Our target is ribosomal RNA large subunit methyltransferase I from Bacteroidota, or possibly just one domain of it. The site is a patch of loops and helical turns, with a strand at its edge.

Here is the target: MAYSSIILKKGKQEPLLRKHPWIFSGAIHHHEGEVNVGDIVAVYSFDRQLMGYGLFEEGSLAVKMISFETSPDEEDF

And here is our starting design, an 89-residue minibinder: SNFSRETVERMAEIVSASLDSVERELDEYEEELRAYPISISDFEALARELNRSYLRIKEYGLEEEFGARADDLEDRFFDALDRNRELSR

In silico complex, binder last:
Amino acid sequence: MAYSSIILKKGKQEPLLRKHPWIFSGAIHHHEGEVNVGDIVAVYSFDRQLMGYGLFEEGSLAVKMISFETSPDEEDF
Amino acid sequence: SNFSRETVERMAEIVSASLDSVERELDEYEEELRAYPISISDFEALARELNRSYLRIKEYGLEEEFGARADDLEDRFFDALDRNRELSR
Repeated sequence: MAYSSIILKKGKQEPLLRKHPWIFSGAIHHHEGEVNVGDIVAVYSFDRQLMGYGLFEEGSLAVKMISFETSPDEEDF
Repeated sequence: SNFSRETVERMAEIVSASLDSVERELDEYEEELRAYPISISDFEALARELNRSYLRIKEYGLEEEFGARADDLEDRFFDALDRNRELSR
């Protein structure tokens, strides 16, 4: 039911506030739960504010955002 | 870790050169964006290049030496992407 989580380093939420779609691996503080390539993950600021949901990607980008508000099964995709 | 001193020094040179390359591209992007938009695919390619540097920094424990520089380039990257959105409407 619940997605695994990515917790961002302090301050790294700023691009997401501007709806930028990419999270670099250097912006990630830690994971909570098991995270595998292709999983949908919940993305939180360091202060635990939910920023949205993204795909954990293989390769050179860490997460591509797919939703900035609510769970993908509840939002405007 | 049990990387030799020579290996760590070599990887630091590689990371430094990679960040230099990202910075030169960002300089070019910032100049181009004074007048013309840049394709989103070019931004994605640059993002992937910067992220490869982040991955090497983490793998070889080079955060103290290069972390702040990589973060600065990331900030510039997103500022450039914002500028591009303004030009592209």

The site offers the aromatic rings of H20, W22 and F24, the small polar S25 and S60, and the positive charges of K12, R18 and K64. The binder meets it with its second and third helices. Every structure and outcome here is a computed prediction, untested by experiment. Changes are always to the binder, and we compare each variant with the baseline, the best design up to that point.

We begin with N51E. In the second helix, N51 rests against the target's F24, S60 and L61 and hydrogen-bonds to S25 and S60. Edited this way, the binder is predicted to bind more strongly. The glutamate gives up S60 but holds both the side chain and backbone of S25, probably because a carboxylate accepts hydrogen bonds so well. The binder's R48 also no longer sits near the like-charged target K64. N51E enters the baseline.

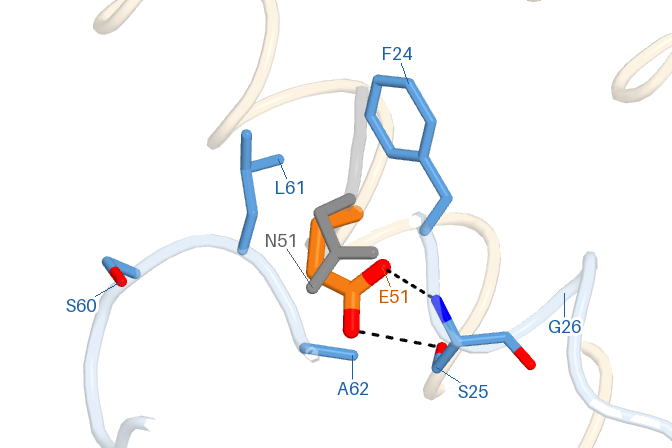
N51E beside target F24, S25, S60 and L61, with the old side chain gray, the new one orange and the target's residues blue. These views use one predicted model apiece and draw its polar contacts as dashes; some don't hold up in repeat predictions, and the text doesn't count them.

Next is E74M, in the third helix, where E74 forms a salt bridge with target K12 and leans on F24. When methionine is introduced, predicted binding declines. The variant cannot be placed reliably on the target, so we can only infer that the charge pairing matters. We keep E74.

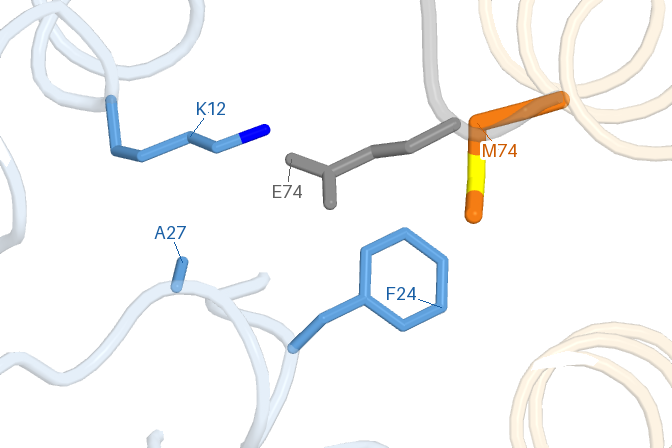
E74M with target K12, F24 and A27.

One turn along, we try F78L. The ring of F78 nestles among the target's P15, H20 and F24. If this change is made, binding is predicted to be poorer. Again there is no trustworthy arrangement to inspect, but leucine may be too small to fill that space. F78 stays.

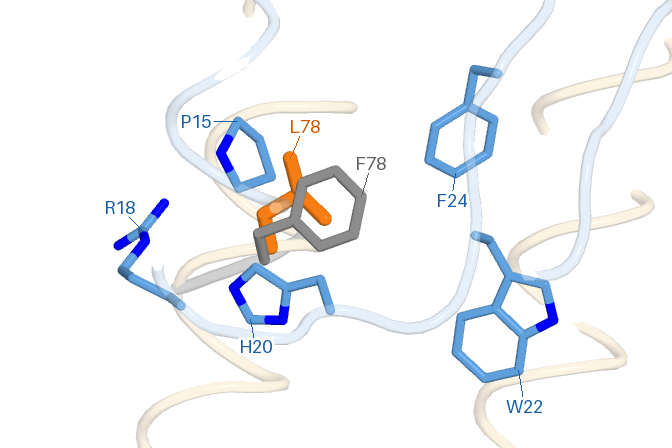
F78L with target P15, H20 and F24.

Back in the second helix comes R48I, at an arginine that now only grazes target S60. The binder bearing isoleucine is expected to stick better than the baseline. I48 settles against S60, and a compact, neutral side chain plausibly suits a spot near K64 better than a long, positive one. We carry it forward.

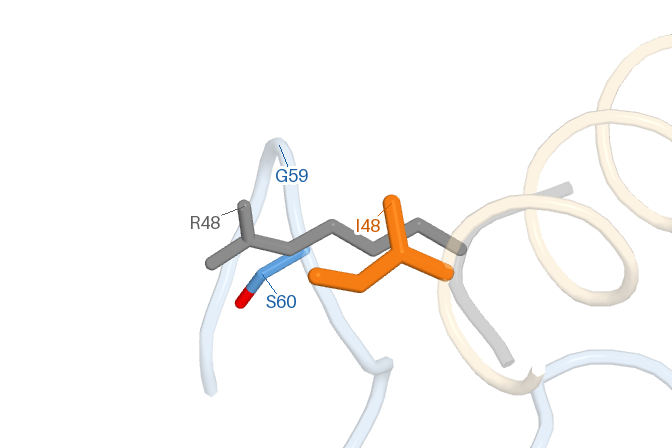
R48I with target G59 and S60.

Now consider E51H, replacing the glutamate that hydrogen-bonds to target S25 and touches F24 and L61. Carrying histidine, the binder is predicted to attach far less firmly. No dependable complex emerges, and the ring presumably cannot reproduce the glutamate's hold on S25. The baseline stands.

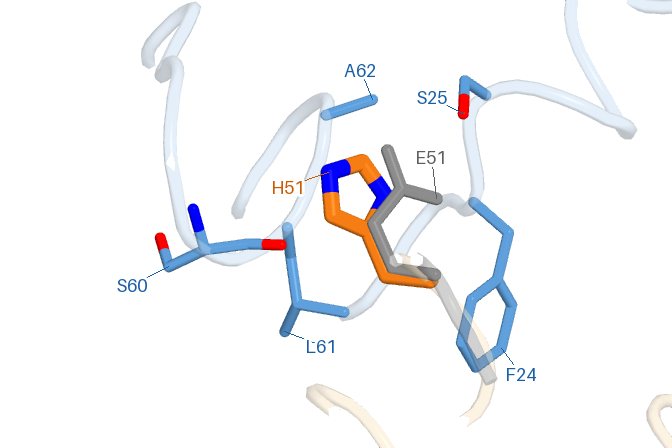
E51H laid onto the earlier design's pose, with target F24, S25, S60 and L61.

With F43W, we enlarge a second-helix ring that lies against target W22. This binder is predicted to bind more strongly. W43 has the same partner, so the contacts alone don't explain the gain, though a broader ring may cover W22 more fully. W43 joins the baseline.

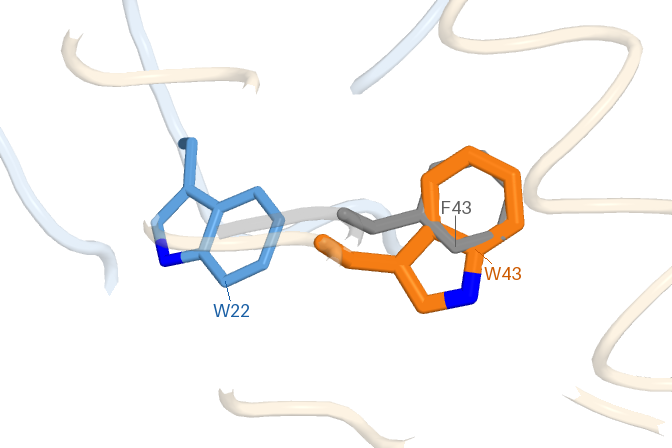
F43W with target W22.

Then comes F78Q. Besides touching target P15, H20 and F24, F78 hydrogen-bonds to H20 through its backbone. With glutamine introduced, modelled binding declines. Q78 reaches P15 and hydrogen-bonds to H20 but loses F24. The binder's I48 picks up L61, while its D82 loses its bonds to R18 and H20. The ring apparently helps seat its neighbors too, and we retain it.

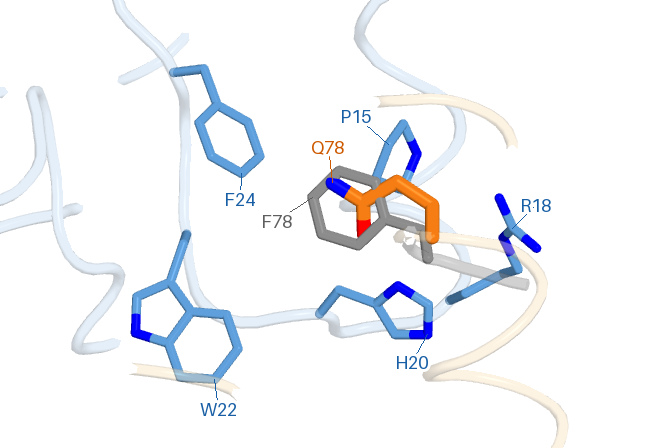
F78Q with target P15, R18, H20 and F24.

In L55E, the starting point is a second-helix leucine that merely brushes target S25. If we make this change, predicted binding is about the same. The glutamate makes equally little contact, suggesting a peripheral position, and we stay with L55.

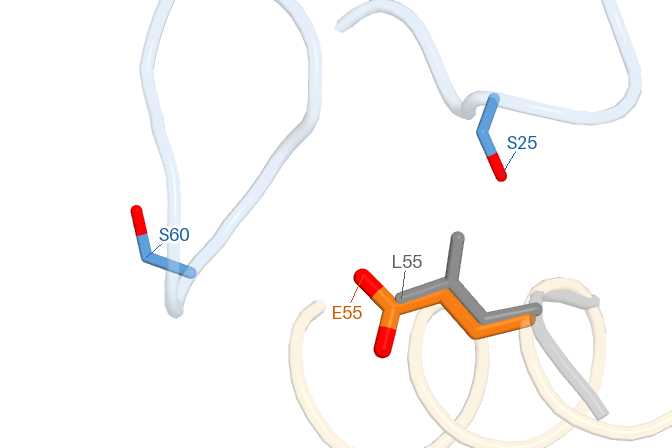
L55E with target S25 and S60.

The next variant combines I40M, Y54W and R89Q. In the second helix, I40 touches target W22 and Y54 lies over F24 and G26, while R89, at the binder's tail, has no lasting partner. The binder bearing all three is predicted to stick better than the baseline. M40 and W54 keep those partners, and Q89 stays free. The binder's K58 now meets S25 and hydrogen-bonds to its backbone. That bond or fuller packing could help, but we cannot credit any single change. All three go forward.

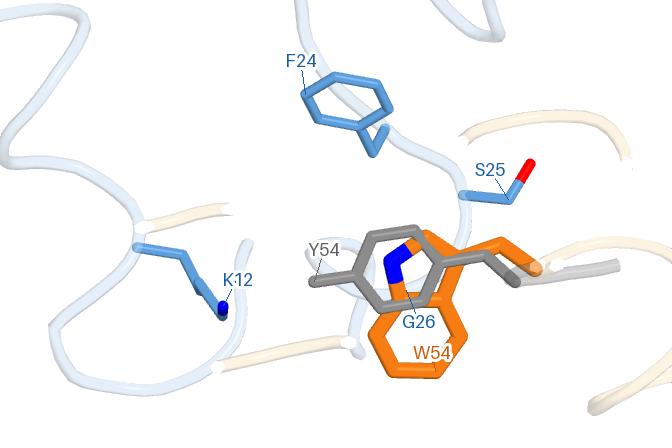
Y54W with target F24, S25 and G26.

We turn to F77L, where a third-helix ring spans target W22 and F24. Carrying leucine, the binder is expected to attach more firmly. L77 touches only F24, and the binder also loses the contact of L81 with H20 and the hydrogen bond from R85 to the backbone of K19. These losses don't explain a gain, although a smaller side chain might ease crowding. We adopt L77.

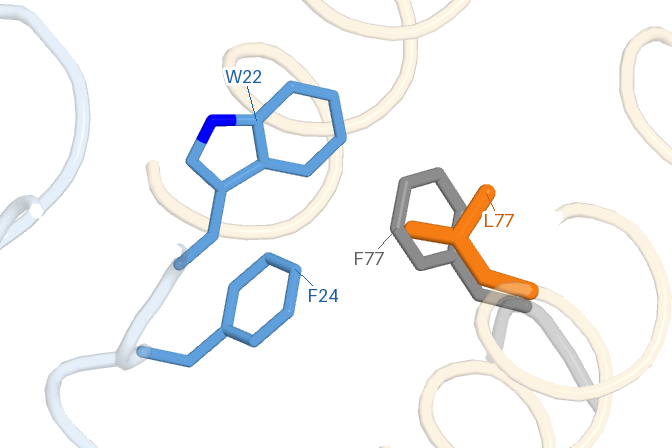
F77L with target W22 and F24.

Further along that helix is D82A. D82 lies against target R18, forms a salt bridge with it and hydrogen-bonds to H20. Edited to alanine, the binder is predicted to bind far less strongly. A82 scarcely reaches H20, and the binder's R85 lets go of the R18 backbone. The aspartate seems to secure this polar cluster, so it remains.

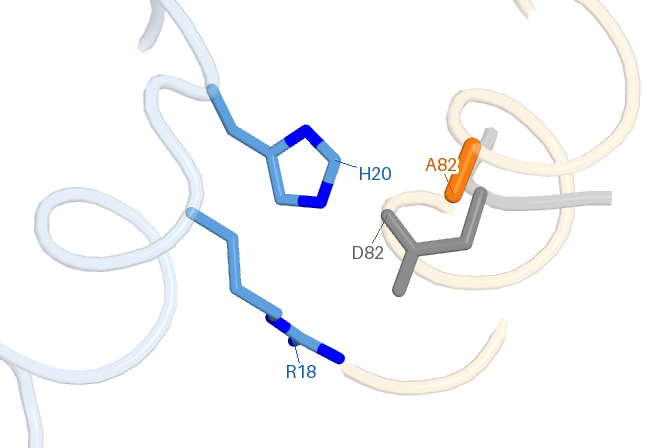
D82A with target R18 and H20.

E51K reverses the charge on the side chain that holds target S25. When it is introduced, predicted binding declines steeply, and the binder finds no reliable placement. Lysine cannot accept hydrogen bonds as a carboxylate does, which is a likely reason. We keep E51.

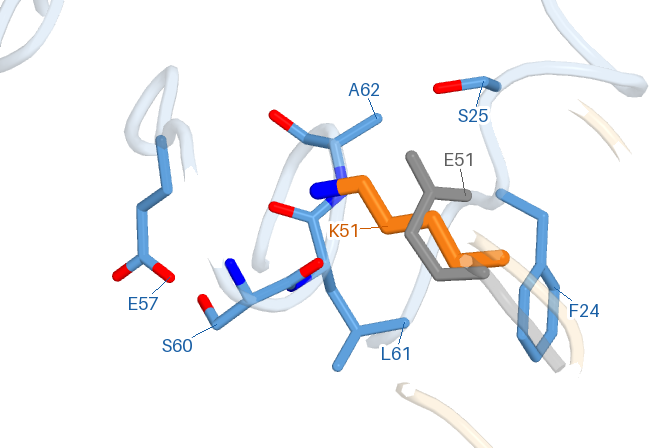
E51K laid onto the earlier design's pose, with target F24, S25, E57 and S60.

E51Y puts a large ring in place of that same glutamate, between target F24, S25 and L61. If this change is made, binding is expected to be much poorer, again without a credible complex. Taken with asparagine, histidine and lysine, this suggests that the position favors a slim hydrogen-bond acceptor, preferably a negative one. The baseline is unchanged.

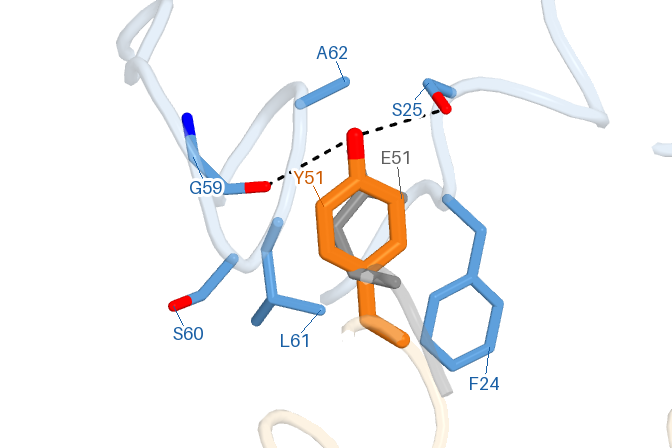
E51Y with target F24, S25, S60 and L61.

D82L swaps the partner of target R18 and H20 for a nonpolar side chain of similar size. The binder bearing it is predicted to stick far worse than the baseline. Leucine only skims both residues, so bulk apparently cannot stand in for the polar bonds. D82 stays.

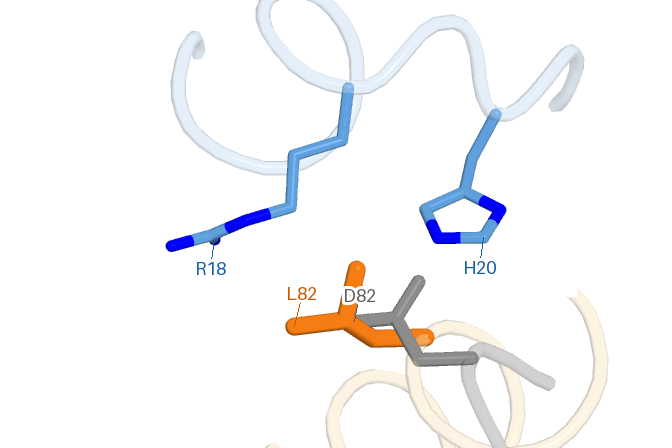
D82L with target R18 and H20.

D82S offers a small hydroxyl where the aspartate pairs with target R18 and H20. Carrying serine, the binder is expected to attach much less firmly. S82 still hydrogen-bonds to H20, which makes this informative: alanine, leucine and serine all lack the salt bridge to R18, pointing to the charge as the key. We hold on to D82.

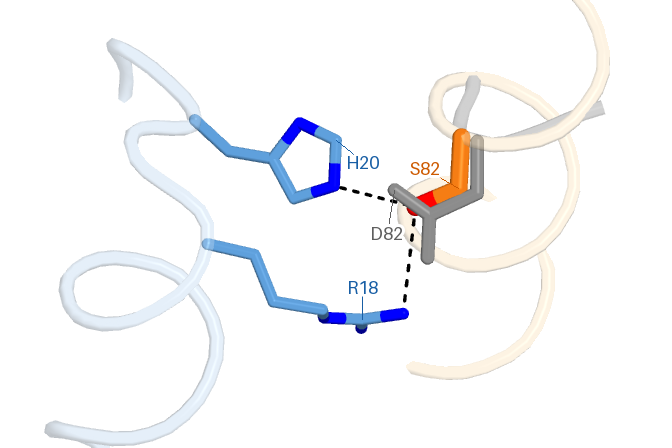
D82S with target R18 and H20.

In the second helix we try E44P, where E44 touches target W22 and forms a salt bridge with K64. So edited, the binder is predicted to bind less strongly. Proline keeps W22 but loses K64, while the binder's M40 slips off W22 and its A47 off L61. Both the missing charge and proline's tendency to distort helices may contribute. E44 remains.

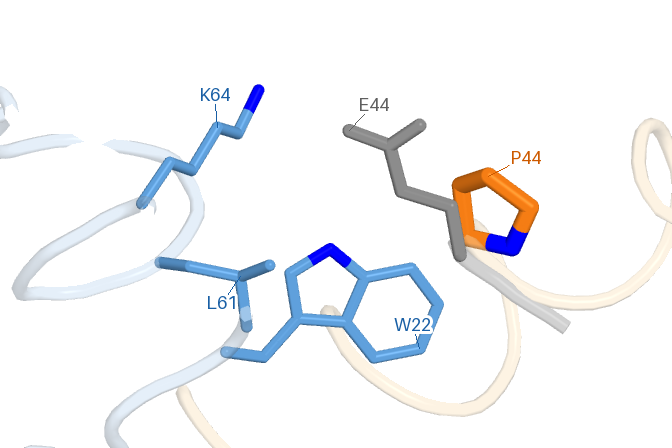
E44P with target W22, L61 and K64.

Now we take W43K, L50Y and E74L together. W43 rests on target W22, L50 on F24, and E74 touches F24 while pairing with K12. When these are introduced, modelled binding falls sharply, leaving no reliable structure. A lost ring, crowding at F24 and a lost charge are all plausible causes that we cannot separate. None of these changes is kept.

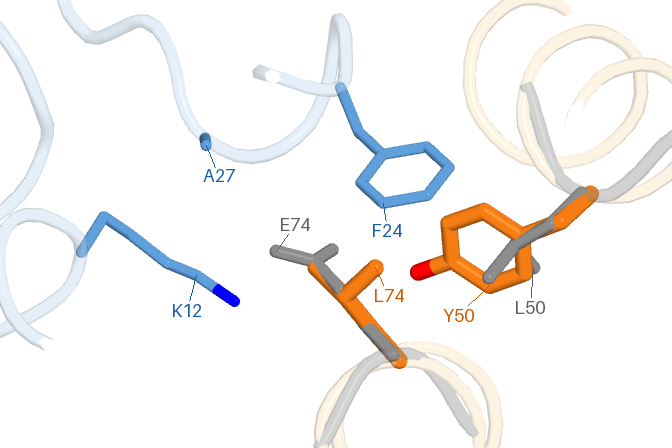
E74L and L50Y laid onto the earlier design's pose, with target K12, F24 and A27.

L50I changes only the branching of a side chain that rests on target F24. If it is made, predicted binding is poorer. I50 still meets F24, and the binder's L77 even gains W22, so the contacts don't account for this. Isoleucine may simply sit less comfortably in the helix. We keep L50.

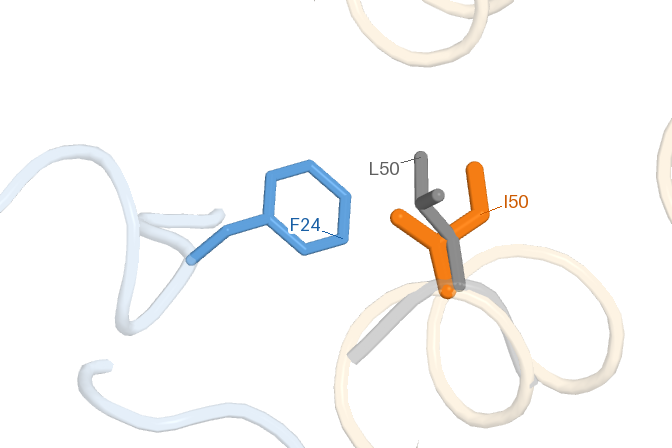
L50I with target F24.

With F78I, we revisit the ring lodged among target P15, H20 and F24. The binder bearing isoleucine is predicted to stick far worse than the baseline. I78 retains P15 and H20 but misses F24, and the binder's L77 loses F24 too. Like leucine and glutamine, it seems unable to replace a broad, flat ring. F78 stays.

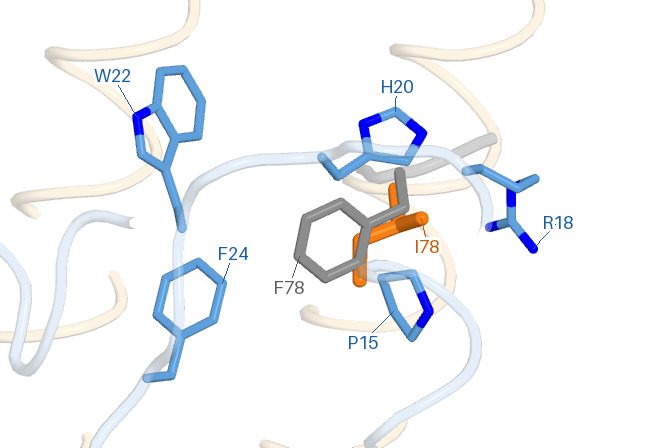
F78I with target P15, H20 and F24.

That leaves our best design, which carries I40M, F43W, R48I, N51E, Y54W, F77L and R89Q. It is predicted to bind far better than the start, with a confidently modelled interface.

Its sequence is: SNFSRETVERMAEIVSASLDSVERELDEYEEELRAYPISMSDWEALAIELERSWLRIKEYGLEEEFGARADDLEDRLFDALDRNRELSQ

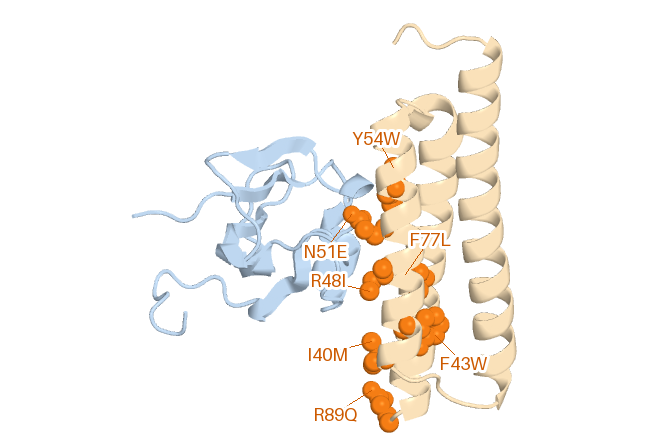
The whole final complex, with the target pale blue, the binder pale orange and the side chains that differ from the start as orange spheres.

So what does this target want? The predictions favor nonpolar cover for its W22 and F24. On the binder, that means tryptophan at 43, leucine at 50 and 77, and especially phenylalanine at 78, bridging P15, H20 and F24. M40 and W54 extend the cover, though they were only tried as part of a group. Bigger is not always favored, since leucine beats phenylalanine at 77, and at 48 a compact isoleucine beats arginine.

Around that core, the predictions favor well-placed acids on the binder. E51, which holds target S25, and D82, which pairs with R18 and H20, appear especially hard to replace. E74 and E44 meet the target's K12 and K64, and the untested E63, D71 and D79 add salt bridges to K9, K12 and R18. What the predictions discourage is a ring or positive charge at 51, a neutral side chain at 82 or 74, a nonaromatic one at 78, isoleucine at 50 and proline at 44.